Target sequence: MDFFDKGGKATCYTPDGEHLYGWTGKPVGYFSDDRVYAFNGKLLGWFSDGWLYDRKNKPALFSSDASGGPTKPVLSVLPVKSVRSVRPIKSVRQVAHVRPVKSLSWSQYSSALYFQQ

Starting antibody Fv, heavy and light variable domains: VH: DVQLQESGPSLVKPSQTLSLTCSVTGDSISNKYYSWIRKFPGNRLEYMGYVWGKTSTYYNPSLKSRISITRDTSKNQYYLDLNSVTTEDTATYYCANLRKGYWGQGTLVTVSA VL: DIVLTQSPATLSVTPGNSVSLSCRASQSISDFLHWYQQKSHESPRLLIKYANTLQSGIPSRFSGSGSGTDFTLSINSVETEDFGMYFCQQSQEMPFTFGGGTKLEIK

Here is the predicted structure of the unmutated complex.
């Protein structure tokens, strides 16, 4: 599943439904249930209805089939995916705060910066 | 405890549609990654495809004109439809969550006149 | 498609001895290789994921090694319950592909 930013640029993808990678093959995060985490254990947000939401529950990145978020832009051409690197060890996860009220406003982290929140 | 179980006909005639159901218990299929895999006589395994989320799908190019994978979250079920079957589609069919290593028992489907 | 070549096709072993099973990929797959056991009339059982990570509930006599194109499943002190088919599977790119299998049988 491929994810795009508000400009329609391919930002990350998951080959296995668990781990998230950049197009350079760099591991950037992973899913635990409906939550998204960095490998250092920081909560990044939630995944639902094809959207990656940030920590304030604002839509940041989307799949082509995503629904219930802001209007999706025209998608840019997908670059070639590089060979993926080995994942780092997953640190102890942050305790997730209560998911905030859903926003229809684009996240300020609608880019690769989603993984650096 | 997560369990997957395939169900459907064990015999299908050539040119018909093969239709199978995967029933999932012990986990919600919402936003989950599930796949269909088949094993031919002679122990050759073929990855058929997946559905994830509402409409995110992948179909093996070898099957893409004949295959459809769908789901019903209210029944917690996945479905496989394979159109225009031939005797070469005789195989044991599995549903799986490959991320967790969960596989169903498999169901043998024979395509025969 | 990425081709996985398993060798040997059949491996005969006396229980108590150790064995190694090979899987070679037609191109680099990093560590995106997984090992399954399948006994007659059973579903595949995941043993090792990501080349060397032992799946929960799998005995420690199983281990995996390798990266890139060459991968090995090792079984120390084979037990009678270990006989059956072993498959490797890659998840580097779609479609996912499986090796042709190695049959482990009693000598």
């Amino acid at each position: 599943m491929d994810f795009f930013d508000k400009g329609g640029k391919a930002t990350c993808y998951t080959p296995d439904g668990e781990h998230l990678y950049g197009w350079t093959g760099k591991p950037v995060g992973y899913f635990s249930d409906d939550r998204v985490y960095a490998f250092n254990g920081k909560l990044l947000g939630w995944f639902s209805d094809g959207w990656l939401y940030d920590r304030k529950n604002k839509p940041a990145l989307f799949s082509s089939d995503a629904s219930g978020g802001p209007t999706k832009p025209v998608l840019s051409v997908l670059p070639v995916k590089s060979v993926r690197s080995v994942r780092p060890i997953k640190s102890v996860r942050q305790v997730a705060h209560v998911r905030p009220v859903k926003s229809l406003s684009w996240s300020q982290y609608s880019s690769a910066l989603y993984f650096q929140q | 405890d997560v369990q997957l179980q395939e169900s459907g006909p064990s015999l299908v005639k050539p040119s018909q549609t093969l239709s199978l159901t995967c029933s999932v218990t012990g986990d919600s299929i919402s936003n989950k990654y599930y796949s269909w895999i088949r094993k031919f006589p002679g122990n050759r395994l073929e990855y058929m495809g997946y559905v994830w989320g509402k409409t995110s799908t992948y179909y093996n190019p070898s099957l893409k004109s004949r295959i459809s994978i769908t789901r019903d979250t209210s029944k917690n079920q996945y479905y496989l439809d394979l159109n225009s079957v031939t005797t070469e589609d005789t195989a044991t069919y599995y549903c799986a969550n490959l991320r967790k290593g969960y596989w169903g028992q498999g169901t043998l489907v024979t395509v025969s006149a | 498609d990425i081709v996985l070549t398993q060798s040997p096709a059949t491996l005969s072993v006396t229980p108590g001895n150790s064995v190694s099973l090979s899987c070679r990929a037609s191109q680099s797959i990093s560590d995106f290789l997984h090992w399954y056991q399948q006994k007659s009339h059973e579903s595949p059982r995941l043993l090792i994921k990501y080349a060397n990570t032992l799946q929960s509930g799998i005995p420690s006599r199983f281990s995996g090694s390798g990266s890139g194109t060459d991968f090995t499943l090792s079984i120390n002190s084979v037990e009678t319950e270990d006989f059956g088919m072993y498959f490797c599977q890659q998840s580097q790119e779609m479609p996912f592909t499986f090796g042709g299998g190695t049959k482990l049988e009693i000598k």

The target is a 4-fold beta flower domain-containing protein from Alphaproteobacteria. The site includes an acidic loop from Pro15 to Glu18, more aspartates at 33, 34, 49 and 65, a hydrophobic patch of Met1, Phe31 and Phe47, and the basic pair Arg84 and Arg87. At the start, heavy Trp52 covers the patch, light Tyr50 hydrogen-bonds to target Asp16 and His19, and other light-chain residues hold the two arginines.

All structures and binding effects here are computed estimates, with no experimental test behind them. Numbering runs sequentially along each chain, and each step mutates the best design so far and is compared with it.

Step 1. Swap in light Phe96→Leu and the binder is predicted to bind about as well as before. The phenylalanine only grazes target Pro15, and the smaller leucine makes no consistent contact, so there seems little to lose in this pose. The starting design stays.

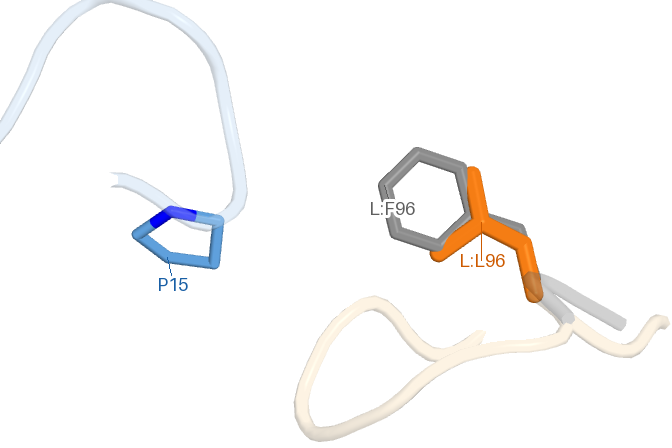
Light Phe96→Leu near target Pro15, with the old side chain gray, the new one orange and target residues blue. Here and below, any dashes link polar atoms that lie close in one sampled model; some don't hold up in repeat predictions, and the text doesn't count them.

Step 2. With heavy Ser56→Asp / light Ser91→Glu, the binder is expected to bind less readily. The serines make backbone hydrogen bonds to target Asp65 and Arg84, respectively, and the variant has no reliable modeled pose. Adding negative charge to a largely acidic site is a plausible problem, though neither mutation is tested alone. Both are dropped.

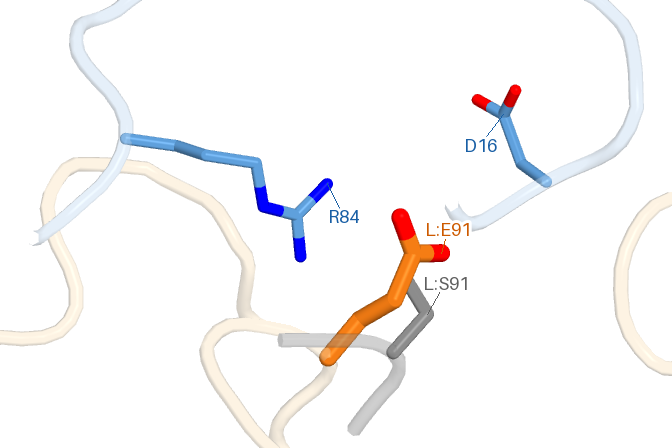
Light Ser91→Glu with target Asp16 and Arg84.

Step 3. For heavy Lys54→Val / light Phe96→Met, predicted affinity declines. Valine cannot reproduce the lysine's salt bridge to target Asp49, while the phenylalanine has only its faint touch on Pro15 to give up. That makes heavy 54 the likelier suspect, but the complex is too uncertain to confirm it. Neither is kept.

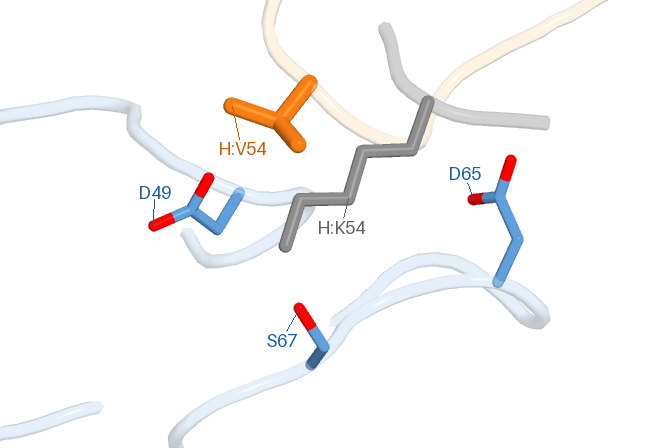
Heavy Lys54→Val with target Asp49, Asp65 and Ser67.

Step 4. Put in heavy Lys54→Arg / light Ser30→Arg and the predicted result is a weaker binder. No dependable pose emerges. Arginine preserves the charge that pairs heavy 54 with target Asp49. At light 30, however, it replaces a small residue bonded to the backbone of target Arg84, and bulk and positive charge may both be awkward there. The pair is discarded.

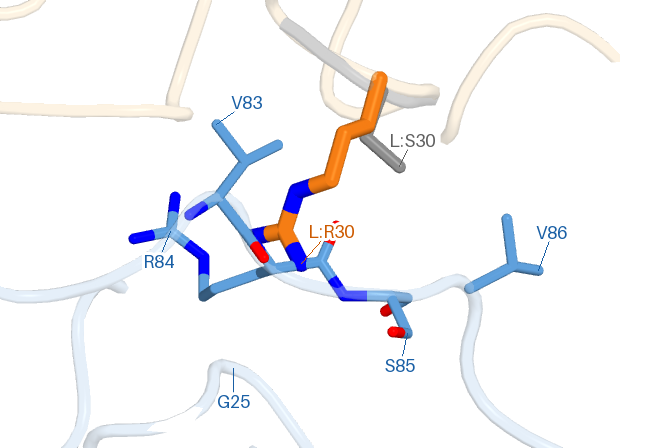
Light Ser30→Arg, overlaid on the earlier design's pose, beside target Val83, Arg84, Ser85 and Val86.

Step 5. With light Ser30→Asn, the binder is predicted to bind far more readily. Asparagine makes the same hydrogen bond to the backbone of target Arg84, so the local contact does not explain the gain.

The differences lie elsewhere. Heavy Lys32 now rests against target Asp33, heavy Arg99 bonds to that residue's backbone, and light Phe32 reaches target Asp16. Heavy Tyr33 loses its contact with Asp16, and light Ser91 its backbone bond to Arg84. A small, neutral amide may let the whole interface settle differently. This becomes the best design so far.

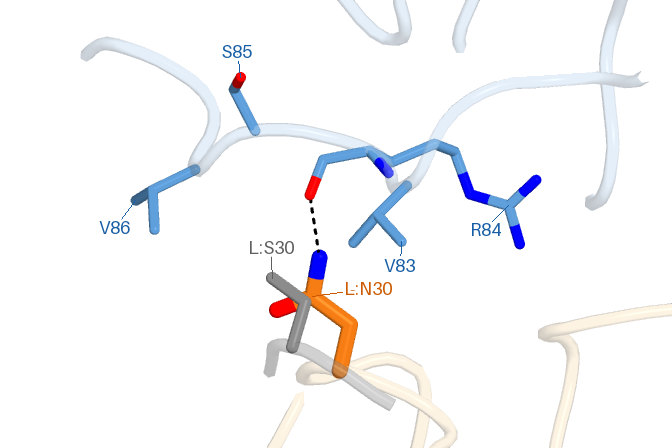
Light Ser30→Asn beside target Val83, Arg84, Ser85 and Val86.

Step 6. For heavy Lys32→Asn / light Tyr50→Asn, computed affinity falls sharply. The lysine lies against target Asp33. The tyrosine now hydrogen-bonds to target Asp16, Glu18 and His19 and leans on Glu18, His19 and Arg87. The variant cannot be placed with confidence, but asparagine is probably too short to cover the tyrosine's spread of partners. Both mutations are dropped.

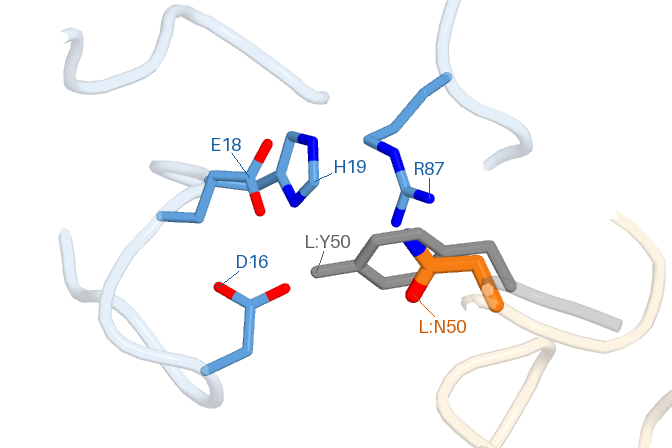
Light Tyr50→Asn with target Asp16, Glu18, His19 and Arg87.

Step 7. Swap in heavy Lys32→Asp / light Phe96→Thr and the binder is predicted to be much weaker. The first reverses a charge next to target Asp33, and the second removes a ring that now sits against target Asp16. Repulsion or lost packing could be responsible, and without a trustworthy pose they cannot be separated. Neither is kept.

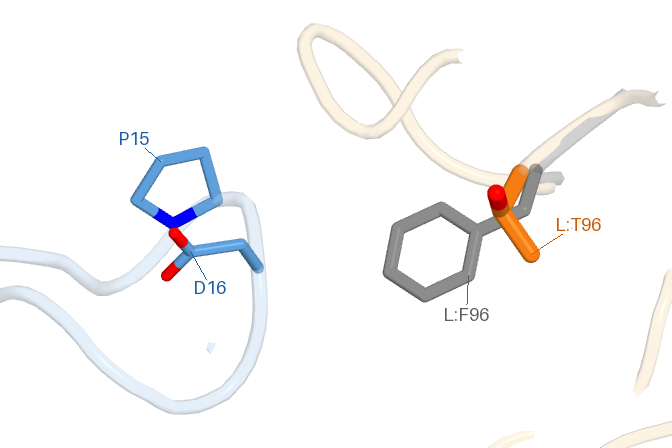
Light Phe96→Thr, overlaid on the earlier design's pose, near target Pro15 and Asp16.

Step 8. With heavy Ser56→Val / light Ser91→Val, the binder is expected to bind more readily. In the best design so far, heavy Ser56 only skims target Met1 and nearby residues, whereas valine settles against Met1, a natural partner for a nonpolar side chain. Light 91 contacts target Asp16 as either serine or valine. Better packing is a reasonable reading, with the credit belonging to the pair. Both carry forward alongside light Asn30.

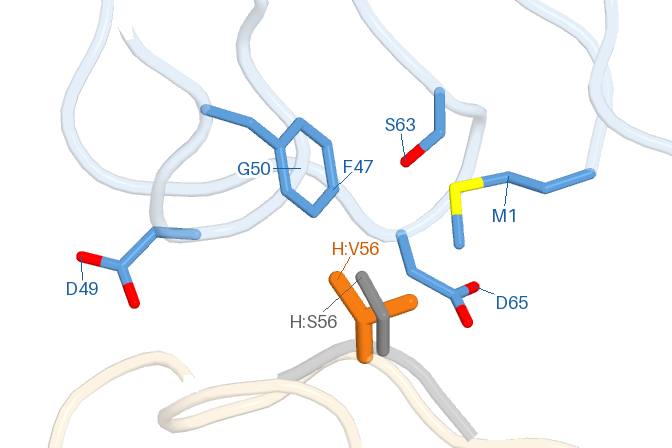
Heavy Ser56→Val among target Met1, Phe47, Asp49, Gly50, Ser63 and Asp65.

Step 9. For heavy Asn31→Asp / heavy Lys54→Ser, predicted affinity is about unchanged. Asn31 just brushes target Asp34 and Phe47. Aspartate contacts target Ser48 but sits near the like charges of Asp34 and Asp49, and heavy Asp27 also ends up near target Asp33. Lys54 by now scarcely reaches Asp49, while serine hydrogen-bonds to it through both backbone and side chain. Gains and repulsions may cancel. The step 8 design stays.

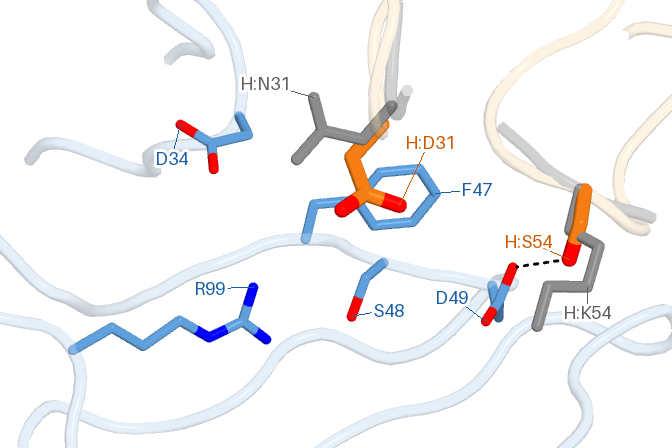
Heavy Asn31→Asp / heavy Lys54→Ser with target Asp34, Phe47, Ser48 and Asp49.

Step 10. Try light Tyr50→Arg / light Gln92→Ser and the prediction is a much weaker binder. No convincing pose is found. Arginine might look suited to target Asp16 and Glu18, but it gives up the tyrosine's ring and brings positive charge toward target Arg87. Serine may also be too short for the glutamine's side-chain bond to target Arg84. Both are dropped.

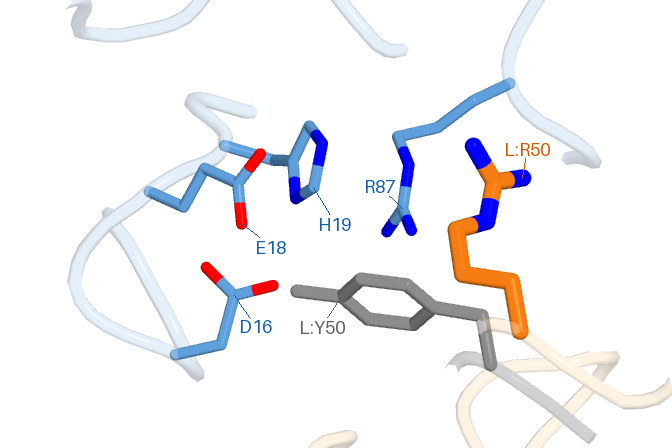
Light Tyr50→Arg with target Asp16, Glu18, His19 and Arg87.

Step 11. With heavy Tyr33→Phe / heavy Lys54→Phe, the binder is expected to bind much as before. Either ring at heavy 33 lies against target Gly17, suggesting that the hydroxyl is dispensable. Phe54 trades the lysine's marginal contact with target Asp49 for a backbone hydrogen bond, which needs no particular side chain. With no clear gain, neither is adopted.

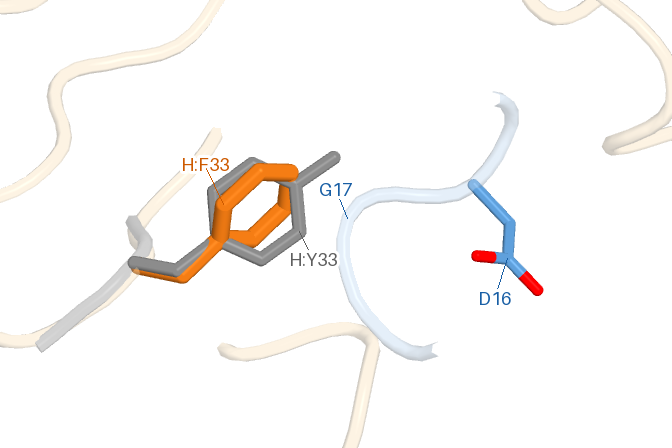
Heavy Tyr33→Phe beside target Asp16 and Gly17.

Step 12. For heavy Tyr33→Ser / heavy Trp52→Phe, modeled affinity drops steeply. The tyrosine covers target Gly17, and the tryptophan spans target Met1, Gly17, Phe31 and Phe47. Shrinking both probably leaves too little surface against this part of the target, though the variant's pose is unresolved and the blame cannot be divided. Both aromatics stay as they are.

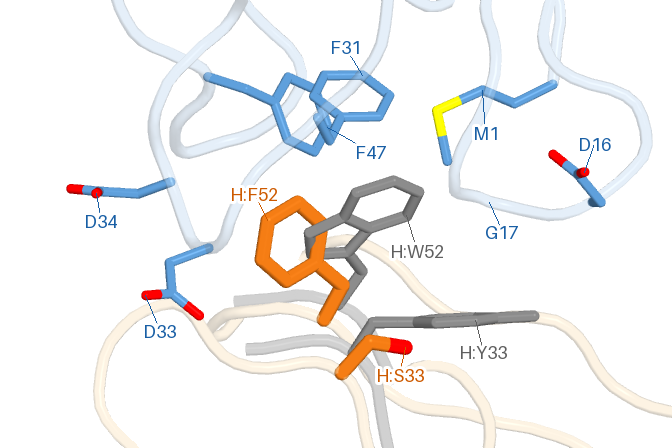
Heavy Trp52→Phe / heavy Tyr33→Ser with target Met1, Gly17, Phe31, Phe47 and neighboring aspartates.

Step 13. Swap in heavy Lys32→Asn / light Tyr50→Glu and the binder is predicted to be far weaker. The lysine has only a faint contact with target Asp33 at this stage, while the tyrosine still has its full network. There is no reliable pose, but glutamate would remove the ring and add negative charge near target Asp16 and Glu18. The pair is discarded.

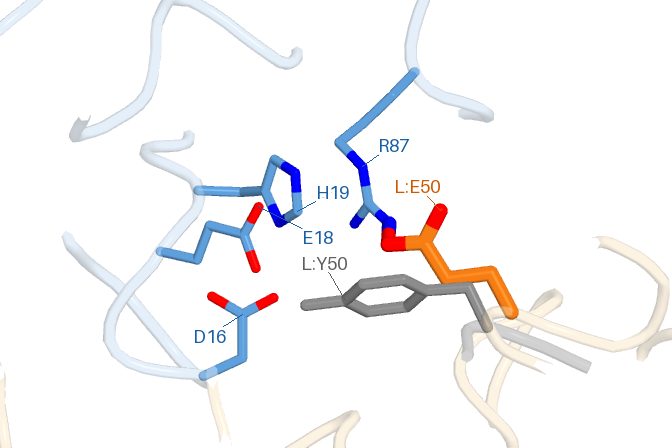
Light Tyr50→Glu with target Asp16, Glu18, His19 and Arg87.

Step 14. With heavy Arg99→Ile / light Asp31→Leu, the binder is expected to bind far less readily. The arginine bonds to the backbones of target Gly17 and Asp33 and lies along Glu18, and the aspartate forms a salt bridge with target Arg87. The variant's placement is uncertain, but hydrocarbon side chains can supply neither those hydrogen bonds nor the salt bridge. Neither is kept.

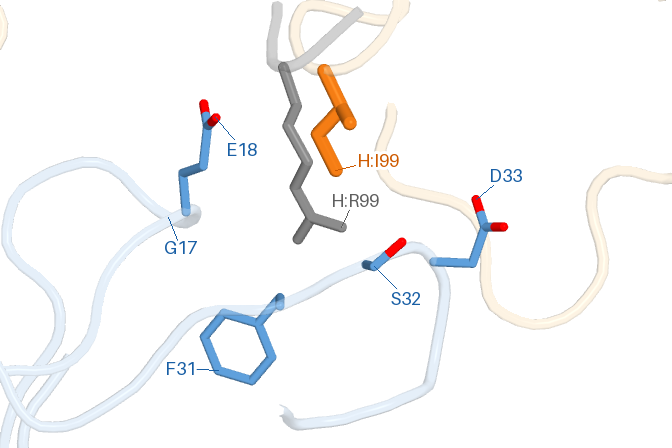
Heavy Arg99→Ile, overlaid on the earlier design's pose, with target Gly17, Glu18, Phe31, Ser32 and Asp33.

Step 15. For light Tyr50→Ile / light Val91→Thr, predicted affinity declines greatly. Isoleucine still touches target Arg87 but loses the hydrogen bonds to Asp16, Glu18 and His19. Threonine keeps the valine's contact with Asp16, which points toward position 50 as the cause. A new salt bridge from heavy Lys32 to target Asp33 is apparently not enough to compensate. Both mutations are dropped.

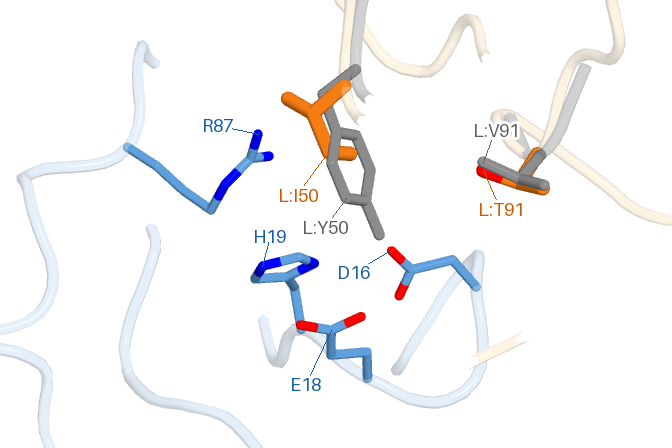
Light Tyr50→Ile / light Val91→Thr with target Asp16, Glu18, His19 and Arg87.

Step 16. Put in heavy Tyr33→Gln / light Asp31→Leu and the modeled result is a weaker binder. Glutamine replaces ring packing on target Gly17 with a bond to its backbone. Leucine loses the salt bridge to target Arg87 and finds no lasting partner.

The heavy chain shifts too. Its Trp52 and Val56 leave target Met1, and its Arg99 loses the bond to target Asp33. Heavy Val56 moves onto target Phe47 and Asp49, and heavy Thr55 bonds to Asp49. The lost salt bridge and this rearrangement may both contribute. The step 8 design stays.

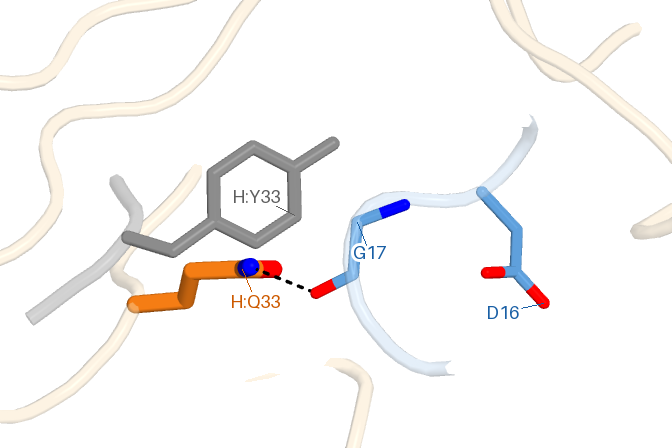
Heavy Tyr33→Gln beside target Asp16 and Gly17.

Step 17. With light Tyr50→Leu, the binder is predicted to bind far less readily. Like isoleucine, leucine retains only the contact with target Arg87, losing those with Asp16, Glu18 and His19. This mutation stands alone, so the loss belongs to position 50. Together with the other replacements, it suggests that the site needs tyrosine's combination of reach, flat ring and hydrogen bonding. Tyr50 stays.

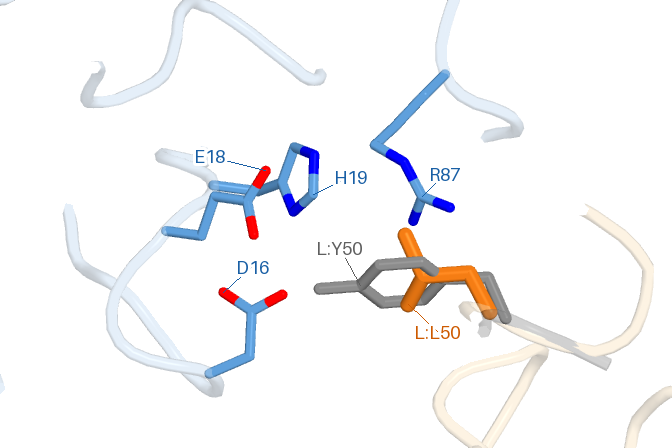
Light Tyr50→Leu with target Asp16, Glu18, His19 and Arg87.

Step 18. For heavy Asn31→Asp / light Gln92→Asn, predicted affinity improves. As in step 9, heavy Asp31 exchanges glancing contacts with target Asp34 and Phe47 for contact with Ser48, close to the like charges of Asp34 and Asp49. Light Asn92 keeps both backbone and side-chain bonds to target Arg84. The shorter amide may fit more snugly, but the contacts do not clearly explain the gain, and neither mutation is isolated. Both carry forward.

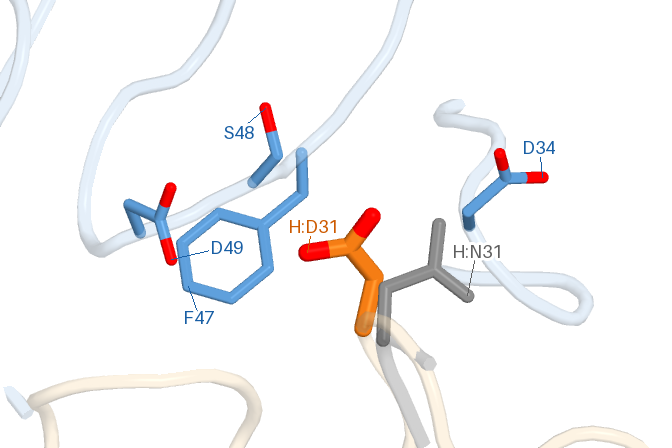
Heavy Asn31→Asp with target Asp34, Phe47, Ser48 and Asp49.

The step 18 design is the best overall, carrying heavy Asn31→Asp / Ser56→Val and light Ser30→Asn / Ser91→Val / Gln92→Asn. It has a confidently modeled interface and is predicted to bind far better than the start.

Final sequence: VH: DVQLQESGPSLVKPSQTLSLTCSVTGDSISDKYYSWIRKFPGNRLEYMGYVWGKTVTYYNPSLKSRISITRDTSKNQYYLDLNSVTTEDTATYYCANLRKGYWGQGTLVTVSA VL: DIVLTQSPATLSVTPGNSVSLSCRASQSINDFLHWYQQKSHESPRLLIKYANTLQSGIPSRFSGSGSGTDFTLSINSVETEDFGMYFCQQVNEMPFTFGGGTKLEIK

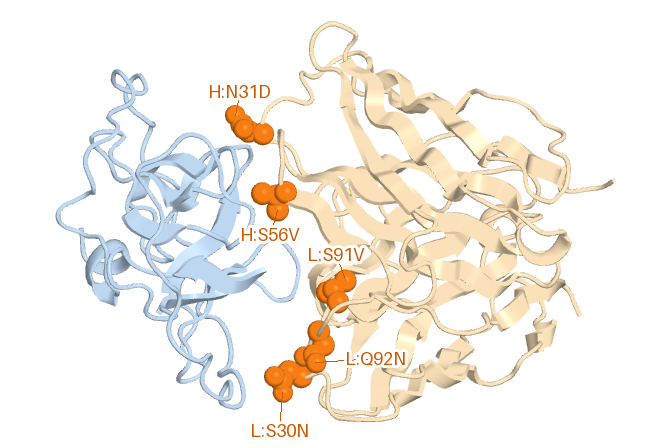
The whole final complex, with the target pale blue, the binder pale orange and side chains that differ from the start as orange spheres.

For this target, the predictions most clearly favor tyrosine at light 50, bonded to target Asp16, Glu18 and His19 and resting against Arg87. Around the target's arginines they favor an acid at light 31 for Arg87 and an amide at light 92 for Arg84. Asparagine at light 30 gives the largest predicted gain, although its effect seems indirect.

On the hydrophobic patch, they favor a large aromatic at heavy 52, with valine at heavy 56 against target Met1. Along the acidic loops, the final model uses heavy Arg99 for backbone bonds, heavy Lys32 for contact with target Asp33, and heavy Lys100 and light Lys49 for salt bridges to target Asp33 and Glu18, respectively. Light Phe32, Val91 and Phe96 close around target Asp16. Heavy 33 tolerates either tyrosine or phenylalanine, and heavy 54 accepts varied side chains in the later designs. Most of these preferences come from paired mutations or modeled contacts alone, so they are less certain than those at light 30 and 50.

The predictions argue against replacing light Tyr50, shrinking heavy Tyr33 and Trp52 together, or trading the charged contacts of heavy Arg99 and light Asp31 for hydrophobic ones. Extra acids need judging by position: variants with them at heavy 32, heavy 56, light 50 or light 91 are all predicted to bind worse, while heavy 31 accommodates one despite its acidic neighbors.